# Reshaping a helical minibinder against a PIN domain protein

The target was a PIN domain-containing protein from Coriobacteriia, possibly one domain of a longer chain: MNRKLLLDTNILLDAAMEERPEWASASLLMDEFLYEGVTGYVSALSLKDIYYILTKYADEVAARQYILALMDLFEVIPVDGALCRIAALSNEPDFEDGVVRACAEGVPVSFIISRDASAFANSPIRRLSAREYLDLFCDVEEVELPE

The starting design was a three-helix minibinder of 74 residues: MSEKEKKRKKFIDEQVKKSQKRLEELLKSGDISKKEIKKFLKYFRLQMSLLFIKNGSEDAFKRIEYIKELLKAI

The predicted pose of the binder on its target:
Amino acid sequence: MNRKLLLDTNILLDAAMEERPEWASASLLMDEFLYEGVTGYVSALSLKDIYYILTKYADEVAARQYILALMDLFEVIPVDGALCRIAALSNEPDFEDGVVRACAEGVPVSFIISRDASAFANSPIRRLSAREYLDLFCDVEEVELPE
Amino acid sequence: MSEKEKKRKKFIDEQVKKSQKRLEELLKSGDISKKEIKKFLKYFRLQMSLLFIKNGSEDAFKRIEYIKELLKAI
Repeated sequence: MNRKLLLDTNILLDAAMEERPEWASASLLMDEFLYEGVTGYVSALSLKDIYYILTKYADEVAARQYILALMDLFEVIPVDGALCRIAALSNEPDFEDGVVRACAEGVPVSFIISRDASAFANSPIRRLSAREYLDLFCDVEEVELPE
Repeated sequence: MSEKEKKRKKFIDEQVKKSQKRLEELLKSGDISKKEIKKFLKYFRLQMSLLFIKNGSEDAFKRIEYIKELLKAI
């Protein structure tokens, strides 16, 4: 069975920014895309936010390399004006959640991977955090970190 | 190296080991397709880009460039 997962911008940043509380779960989730039966999706709009944030966090070269690696491994969903209209008219907490929902439903994906528990209540696509997905579908132990 | 850097290195090393273990499993099967090799290389490219974000390593950047060339060749 091929599971389709849309990763929101924050999951992609969590995997890249070790200071984030969800970094370990997001990093382990990235390992799942090595296996057959799991396909990852990202919104083209997320790539803009990744560029902006990671350029400041690290540098422009690092941000561009991550974006290109994401585009190689994942399916990038185009975001046109029609999709933006759907997002703007949605009842989601903010515009980006509306874009994520519209992308997810358009594929359709199996799950939206997002930390935002307050979003997607009216979507037929279920939201899971990275940790929740790992708990349900993966037999992984958390990395033990020195304190 | 700071304790924070040691934690990050340990986590990254464990992620790399998991990826290497998967490659070893594929090689032991004796039947590695071009599609599987490409997916593995794309995954490693992602891992090296994450390492490059962490510390700007010239080694990680060189590995990214090498993986890009391998992907073009297959």

The site was largely helical. On the target, Ala16, Met30, Leu34, Tyr66, Ala69, Leu70 and Leu73 offered a hydrophobic surface that continued toward Tyr57, Val61 and Ala62, with the acidic Glu18, Asp31 and Asp72 around it. The binder laid its second helix along this surface, while its first helix approached the target's Trp23 and its third met the target's Gln65.

All structures here were modeled, so every effect on binding is a prediction, not a measurement. Each mutant was made from the best design up to that point, which I call the template.

## The Val61 and Leu34 patches

For Phe61 to Leu, in the binder's third helix, predicted binding was higher. The phenylalanine had only grazed the target's Val61 and Gln65, whereas leucine settled against Gln65, perhaps because its branched tip fitted better than a flat ring. The binder's Lys39 also gained a hydrogen bond to the backbone of the target's Val38. This mutant became the template.

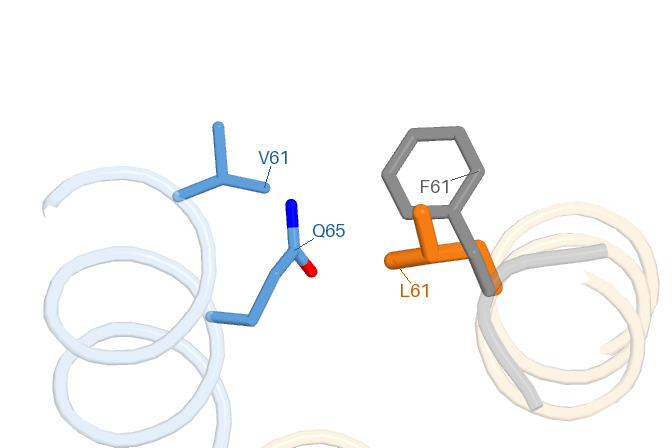
Phe61 to Leu beside the target's Val61 and Gln65, with the old side chain in gray, the new one in orange and target residues in blue. Dashes in these pictures mark polar contacts in a single prediction; the text follows the consensus of the predictions, so the two can differ.

Carrying Arg8 to Asn and Phe52 to Met, the binder was predicted to be impaired relative to the template. In the first helix, Asn8 hydrogen-bonded to the target's Glu18 and lay against Trp23. In the second, Met52 kept the contacts with the target's Val61 and Ala62 and added Gln65. These gains do not explain the decline, and neither replacement was kept.

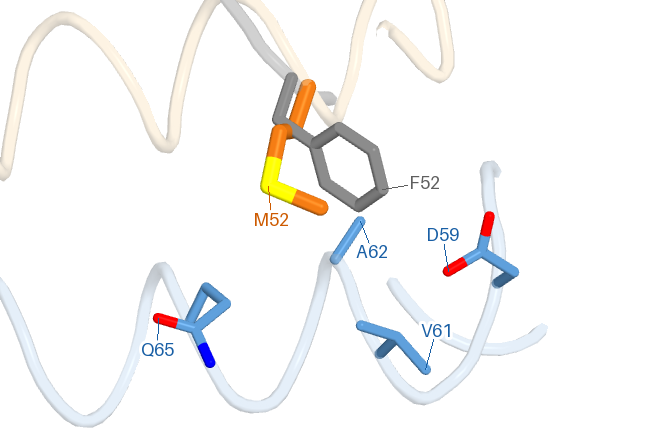
Phe52 to Met with the target's Asp59, Val61, Ala62 and Gln65.

The predicted effect of Phe40 to Glu was strongly negative. The ring, on the second helix, had covered the target's Leu34, which glutamate hardly reached. The binder's Lys42 and Leu46 also lost touch with the target's Leu73 and Leu70, respectively. A carboxylate is a poor partner for leucine, and I suspect it loosened this end of the helix.

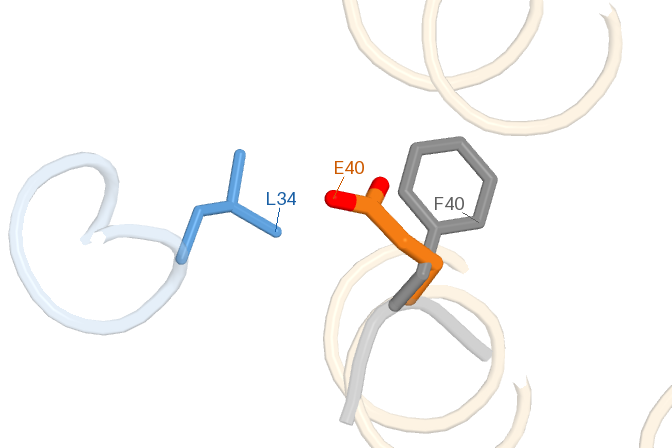
Phe40 to Glu beside the target's Leu34.

The mutant with Tyr43 to Glu and Leu50 to Lys, both in the second helix, was modeled as a much weaker binder than the template. Glu43 stayed on the target's Leu34 but lost the tyrosine's hydrogen bond and packing with Asp31, an acid it would tend to repel. Lys50 traded contacts with the target's Ala16 and Tyr66 for a hydrogen bond to Ser27. Either change could have been costly.

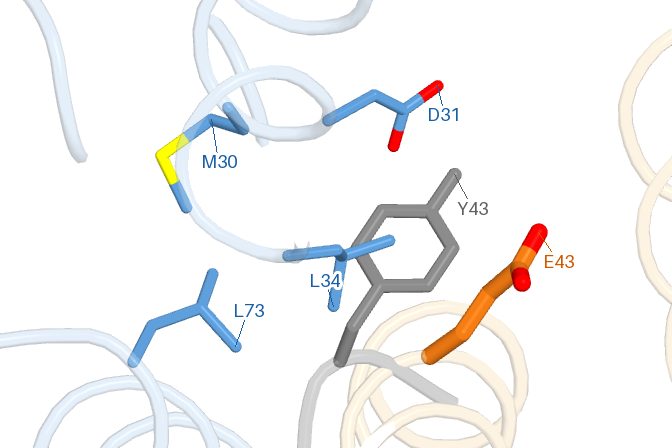
Tyr43 to Glu among the target's Met30, Asp31, Leu34 and Leu73.

With Phe52 to Trp, the outlook for binding was likely negative. The indole met the same target residues as the phenyl ring, Val61 and Ala62, so its extra bulk found no new partner. The binder's Lys39 lost its bond to the target's Val38, but the first helix gained contacts, leaving the cause unclear.

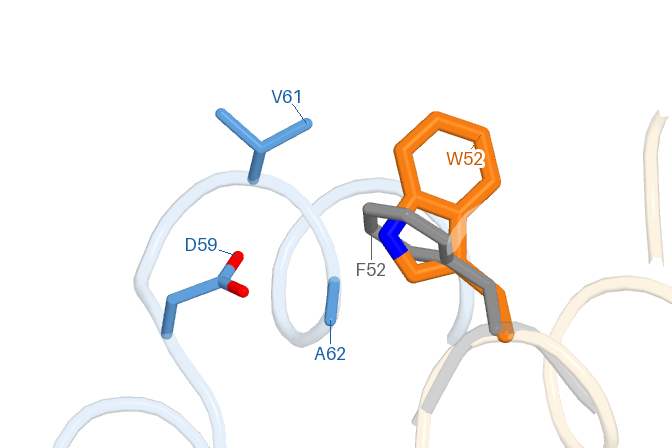
Phe52 to Trp with the target's Asp59, Val61 and Ala62.

## The Tyr66 surface and the target's tail

For Ser49 to Phe, predicted binding was far lower. The serine, midway along the second helix, had nestled against the target's Gln65 and Tyr66, and phenylalanine retained only Gln65. The helices probably approached too closely here to admit a ring.

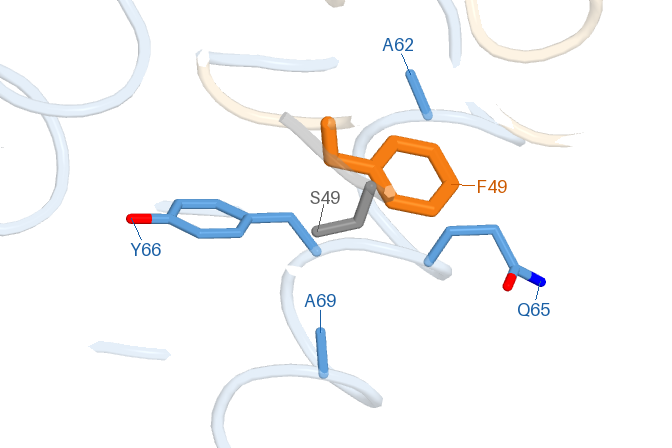
Ser49 to Phe among the target's Ala62, Gln65, Tyr66 and Ala69.

With Lys4 to Glu and Arg8 to Trp in its first helix, the binder was predicted to bind less well than the template. Lys4 had brushed Glu147 in the target's C-terminal tail, and Arg8 had brushed Glu18. Glu4 found no lasting partner, and Trp8 only skimmed the target's Pro146. Losing positive charge near these acids may have hurt, though the two replacements could not be separated.

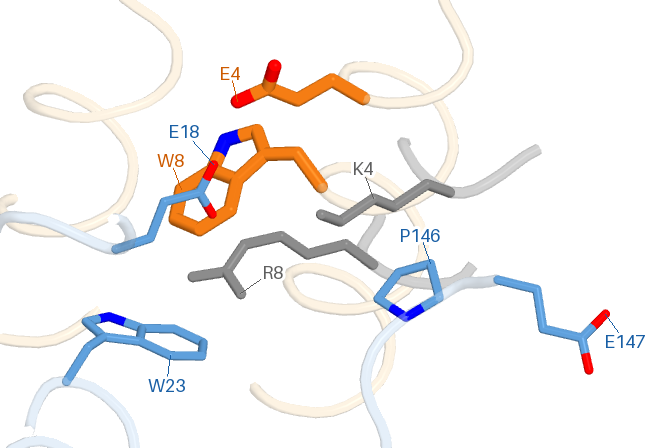
Arg8 to Trp and Lys4 to Glu near the target's Glu18, Trp23, Pro146 and Glu147.

Together, Phe11 to Ile and Ser49 to His had a strongly negative predicted effect. In the template, Phe11 of the first helix had rested on the target's Pro146, and Ser49 on Gln65 and Tyr66. The mutant could not be placed reliably, so its contacts were unreadable. Crowding at position 49 would fit the phenylalanine result, but the loss of the ring at 11 may also have mattered.

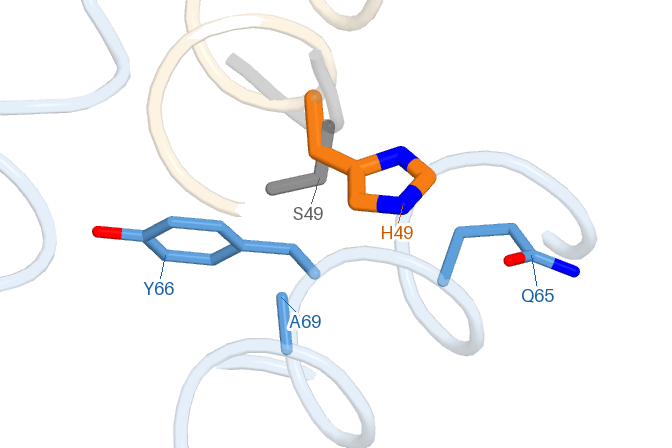
Ser49 to His with the target's Gln65, Tyr66 and Ala69.

## The third helix

The Leu71 to Lys mutant was computed to be a much weaker binder than the template. The leucine had made only glancing contact with the target's Asp72, and lysine formed no salt bridge or other steady contact. So small an interface change hardly explains the loss. Leu71 may instead have helped hold the binder's own helices together.

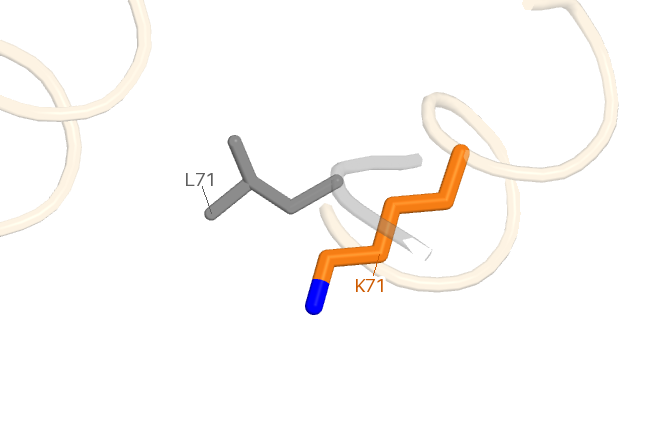
Leu71 to Lys, with the old binder laid onto the new pose and no target residue close enough to draw.

With Leu61 to Val, the predicted outlook was sharply negative. The shorter side chain no longer reached the target's Gln65, and beta-branched valine is also less comfortable in a helix. Since leucine had outperformed phenylalanine too, this position seemed to need a particular length and shape. Leu61 stayed.

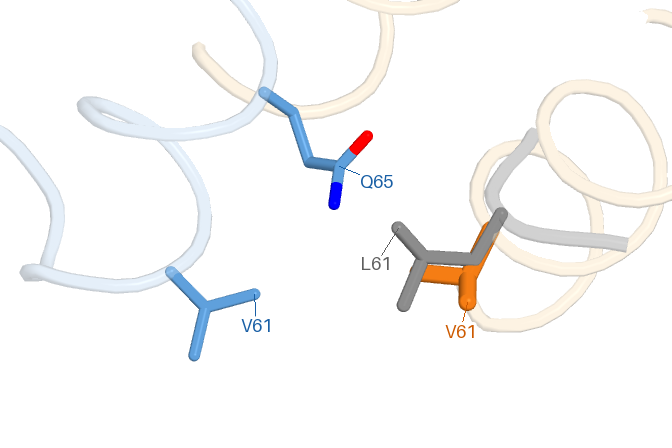
The binder's Leu61 to Val beside the target's Val61 and Gln65.

## The rim of the site

For Glu5 to Lys with Lys39 to Arg, predicted binding was higher. Lys39, in the second helix, had hydrogen-bonded to the backbone of the target's Tyr35 and Val38. Arginine instead lay along the target's Leu34, Tyr35 and Glu36, forming a salt bridge with the last. Position 5 had no steady contact before or after, but its charge reversal may have suited the acidic surroundings, and the nearby Arg8 gained bonds to the backbone of the target's Glu18 and Glu19. The pair entered the template, with the credit undivided.

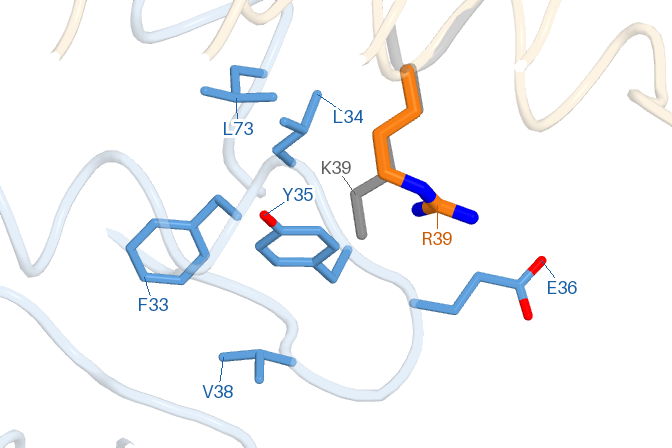
Lys39 to Arg beside the target's Phe33, Leu34, Tyr35, Glu36 and Val38.

Carrying Ile12 to Val and Phe52 to Ser, the binder was severely impaired in predicted binding. Val12, in the first helix, kept the target's Trp23 but lost Glu18. Ser52 gave up the target's Val61 and scarcely met Ala62, and the binder's Leu61 came away from Gln65. Both replacements removed nonpolar surface, which plausibly accounted for the loss.

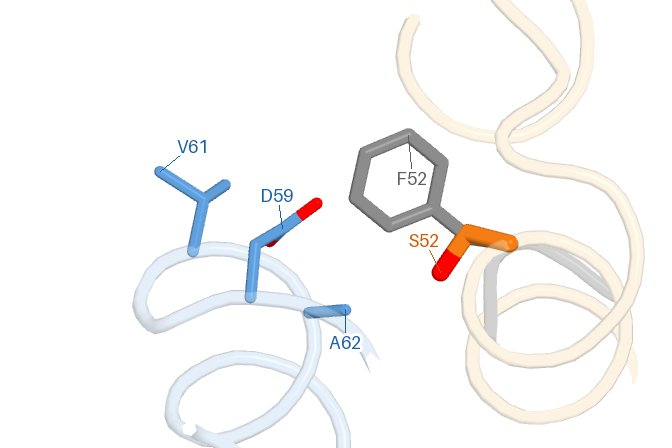
Phe52 to Ser with the target's Asp59, Val61 and Ala62.

The predicted effect of Tyr43 to Phe with Lys54 to Leu was positive. Phe43 lost the hydrogen bond to the target's Asp31 but still lay against Asp31 and Leu34, and it added Leu73. The binder's Gln15 now hydrogen-bonded to Asp31 and to the backbone of Ser27. At the far end of the second helix, Leu54 rested against the target's Glu18, which lysine had only grazed in the template. Closer nonpolar packing at either position might explain the gain, and both were carried forward.

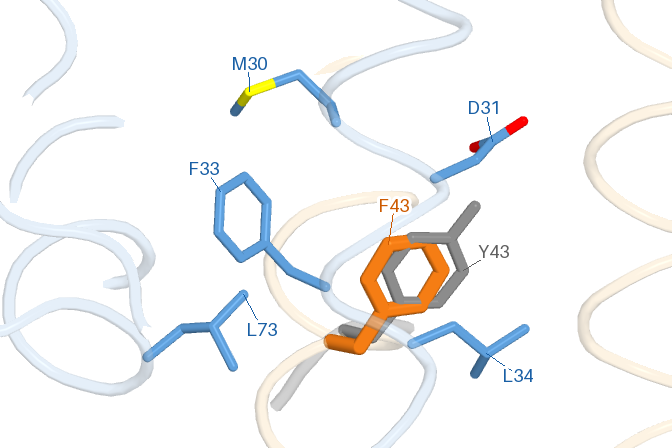
Tyr43 to Phe among the target's Met30, Asp31, Phe33, Leu34 and Leu73.

## The middle of the site

The mutant with Lys7 to Ala and Leu46 to Ala was predicted to be a weaker binder than the template. Ala7 still touched the target's Pro146, as lysine had. Leu46, however, had spanned the target's Tyr66, Ala69, Leu70 and Leu73, whereas alanine met only Gln65 and Tyr66, and the binder shifted on the target. The smaller side chain at 46 was the likelier cause, though it was not tested alone.

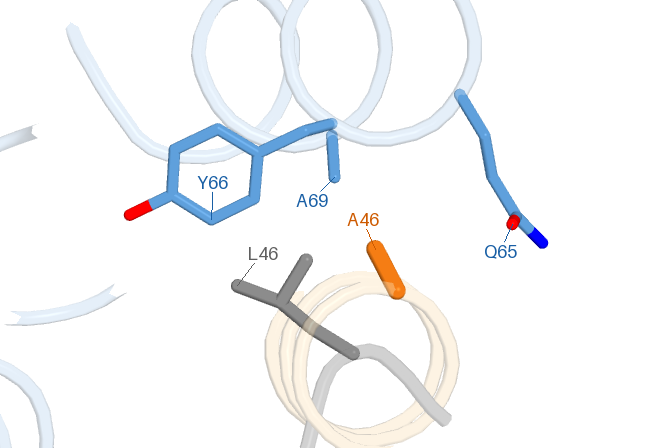
Leu46 to Ala near the target's Gln65, Tyr66 and Ala69, with the old binder laid onto the new pose.

With Leu50 to Arg, the binding outlook was likely positive. Leucine had lain against the target's Ala16 and Tyr66. Arginine gave up Ala16 but kept Tyr66, and it hydrogen-bonded to the target's Ser27 and to the backbone of Ala15. Its long stem apparently preserved packing while its guanidinium reached polar groups. The earlier lysine, paired with Glu43, had reached Ser27 without holding Tyr66. Arg50 joined the template.

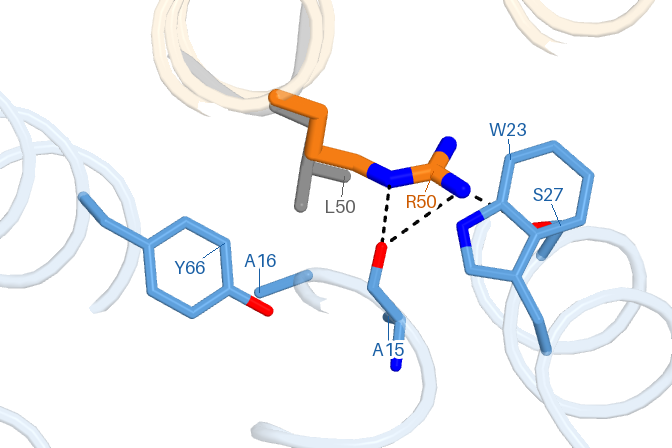
Leu50 to Arg among the target's Ala15, Ala16, Trp23, Ser27 and Tyr66.

## The binder's C-terminus

For Ile74 to Val, predicted binding was far lower. Neither side chain at this terminal position made steady contact with the target. The distant Lys7 and Arg8 rearranged around the target's Pro146, but the contacts offered no real explanation for so large a response to one methyl group.

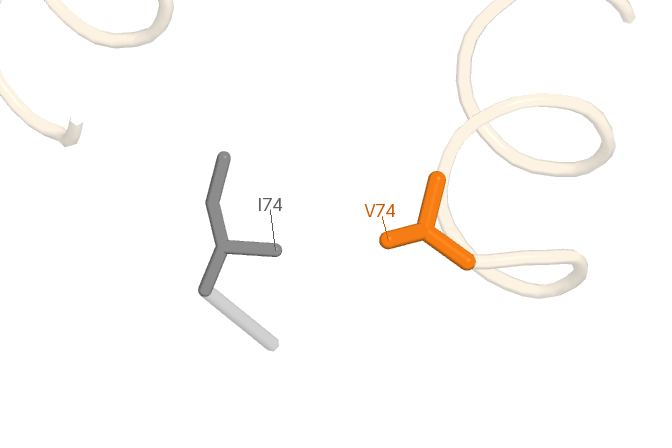
Ile74 to Val, with the old binder laid onto the new pose and no target residue near enough to show.

## Around Ser27 and Gln65

Carrying Phe11 to Trp and Ser49 to Ala, the binder was predicted to be greatly impaired. Ala49 kept serine's contacts with the target's Gln65 and Tyr66. Trp11 retained the target's Trp23, Ser27 and Leu145 but lost Leu28, and the binder's Gln15, one turn away, lost its hydrogen bonds to Ser27 and Asp31. The larger ring may have disturbed its neighbor.

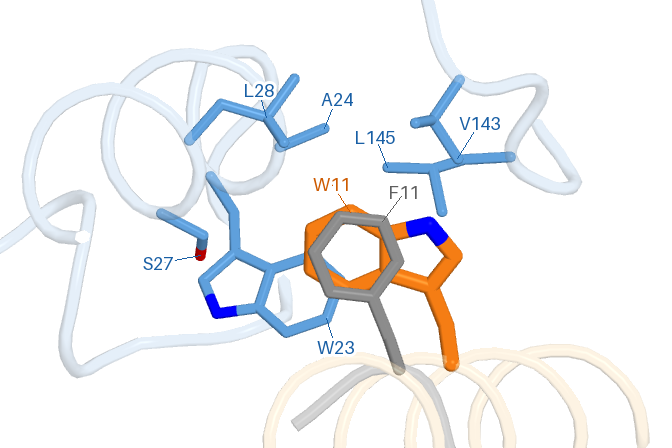
Phe11 to Trp with the target's Trp23, Ala24, Ser27, Leu28, Val143 and Leu145.

The predicted effect of Gln15 to Arg was roughly neutral. Glutamine had hydrogen-bonded to both the backbone of the target's Ser27 and Asp31, while arginine left Ser27 and formed a salt bridge with Asp31. The exchange seemed about even, and the template kept glutamine.

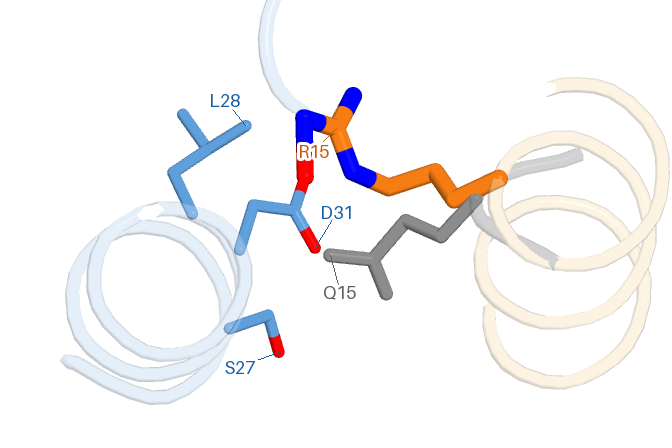
Gln15 to Arg beside the target's Ser27, Leu28 and Asp31.

The mutant with Ser49 to Ala alone was modeled as about equivalent to the template. Alanine sat against the target's Gln65 and Tyr66 just as serine had, suggesting that small size mattered more than the hydroxyl. This also pointed to Trp11 as the main liability in the earlier pair. The template kept serine.

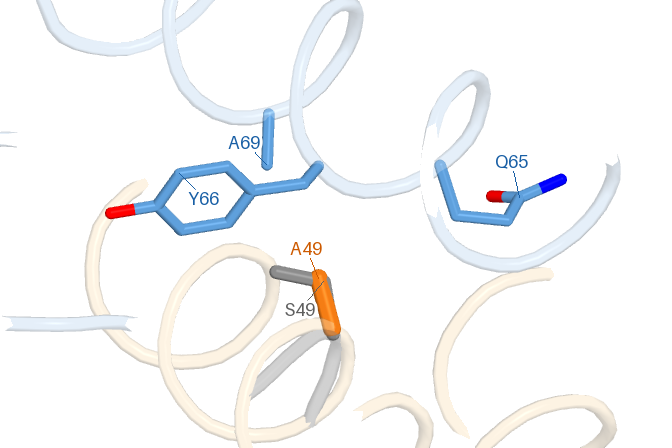
Ser49 to Ala with the target's Gln65, Tyr66 and Ala69.

## What the target wants

The best design combined Glu5 to Lys, Lys39 to Arg, Tyr43 to Phe, Leu50 to Arg, Lys54 to Leu and Phe61 to Leu. It had a confidently modeled interface and was predicted to bind far better than the starting design.

Its sequence was: MSEKKKKRKKFIDEQVKKSQKRLEELLKSGDISKKEIKRFLKFFRLQMSRLFILNGSEDALKRIEYIKELLKAI

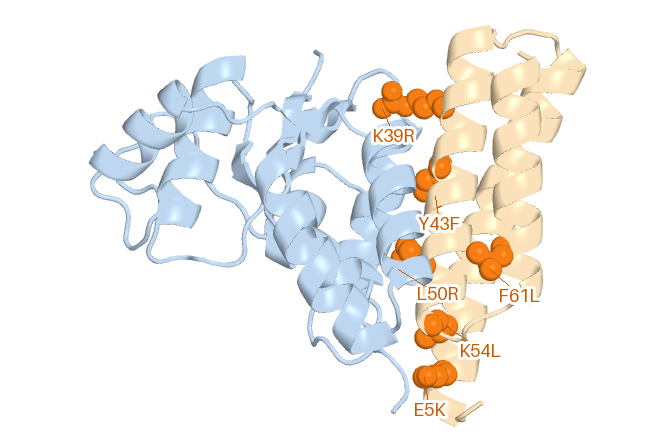
The final complex, with the target in pale blue, the binder in pale orange and the side chains that differ from the start as orange spheres.

The predictions favored a second helix with a nonpolar face: Phe40 and Phe43 on the target's Leu34, Leu46 across Tyr66 and Leu73, and Phe52 on Val61 and Ala62. Position 49 needed a small side chain, serine or alanine. From the flanking helices, Phe11 fitted between the target's Trp23 and Leu28, and Leu61 reached Gln65.

Polar contacts were favored where they came with packing. Arg50 bridged the target's Ala15, Ser27 and Tyr66, while glutamine or arginine at 15 served Asp31. Arg39, introduced together with Lys5, ended up bonded to the target's backbone at Phe33, Leu34, Tyr35 and Val38. Arg45, never varied, paired with the target's Asp72.

The predictions disfavored acids facing the target's Leu34 and Asp31, rings at binder position 49, and tryptophan at 11 or 52. They also argued against shrinking the binder's Leu46 or Leu61, and against altering Leu71 or Ile74, even though those two had little or no contact with the target.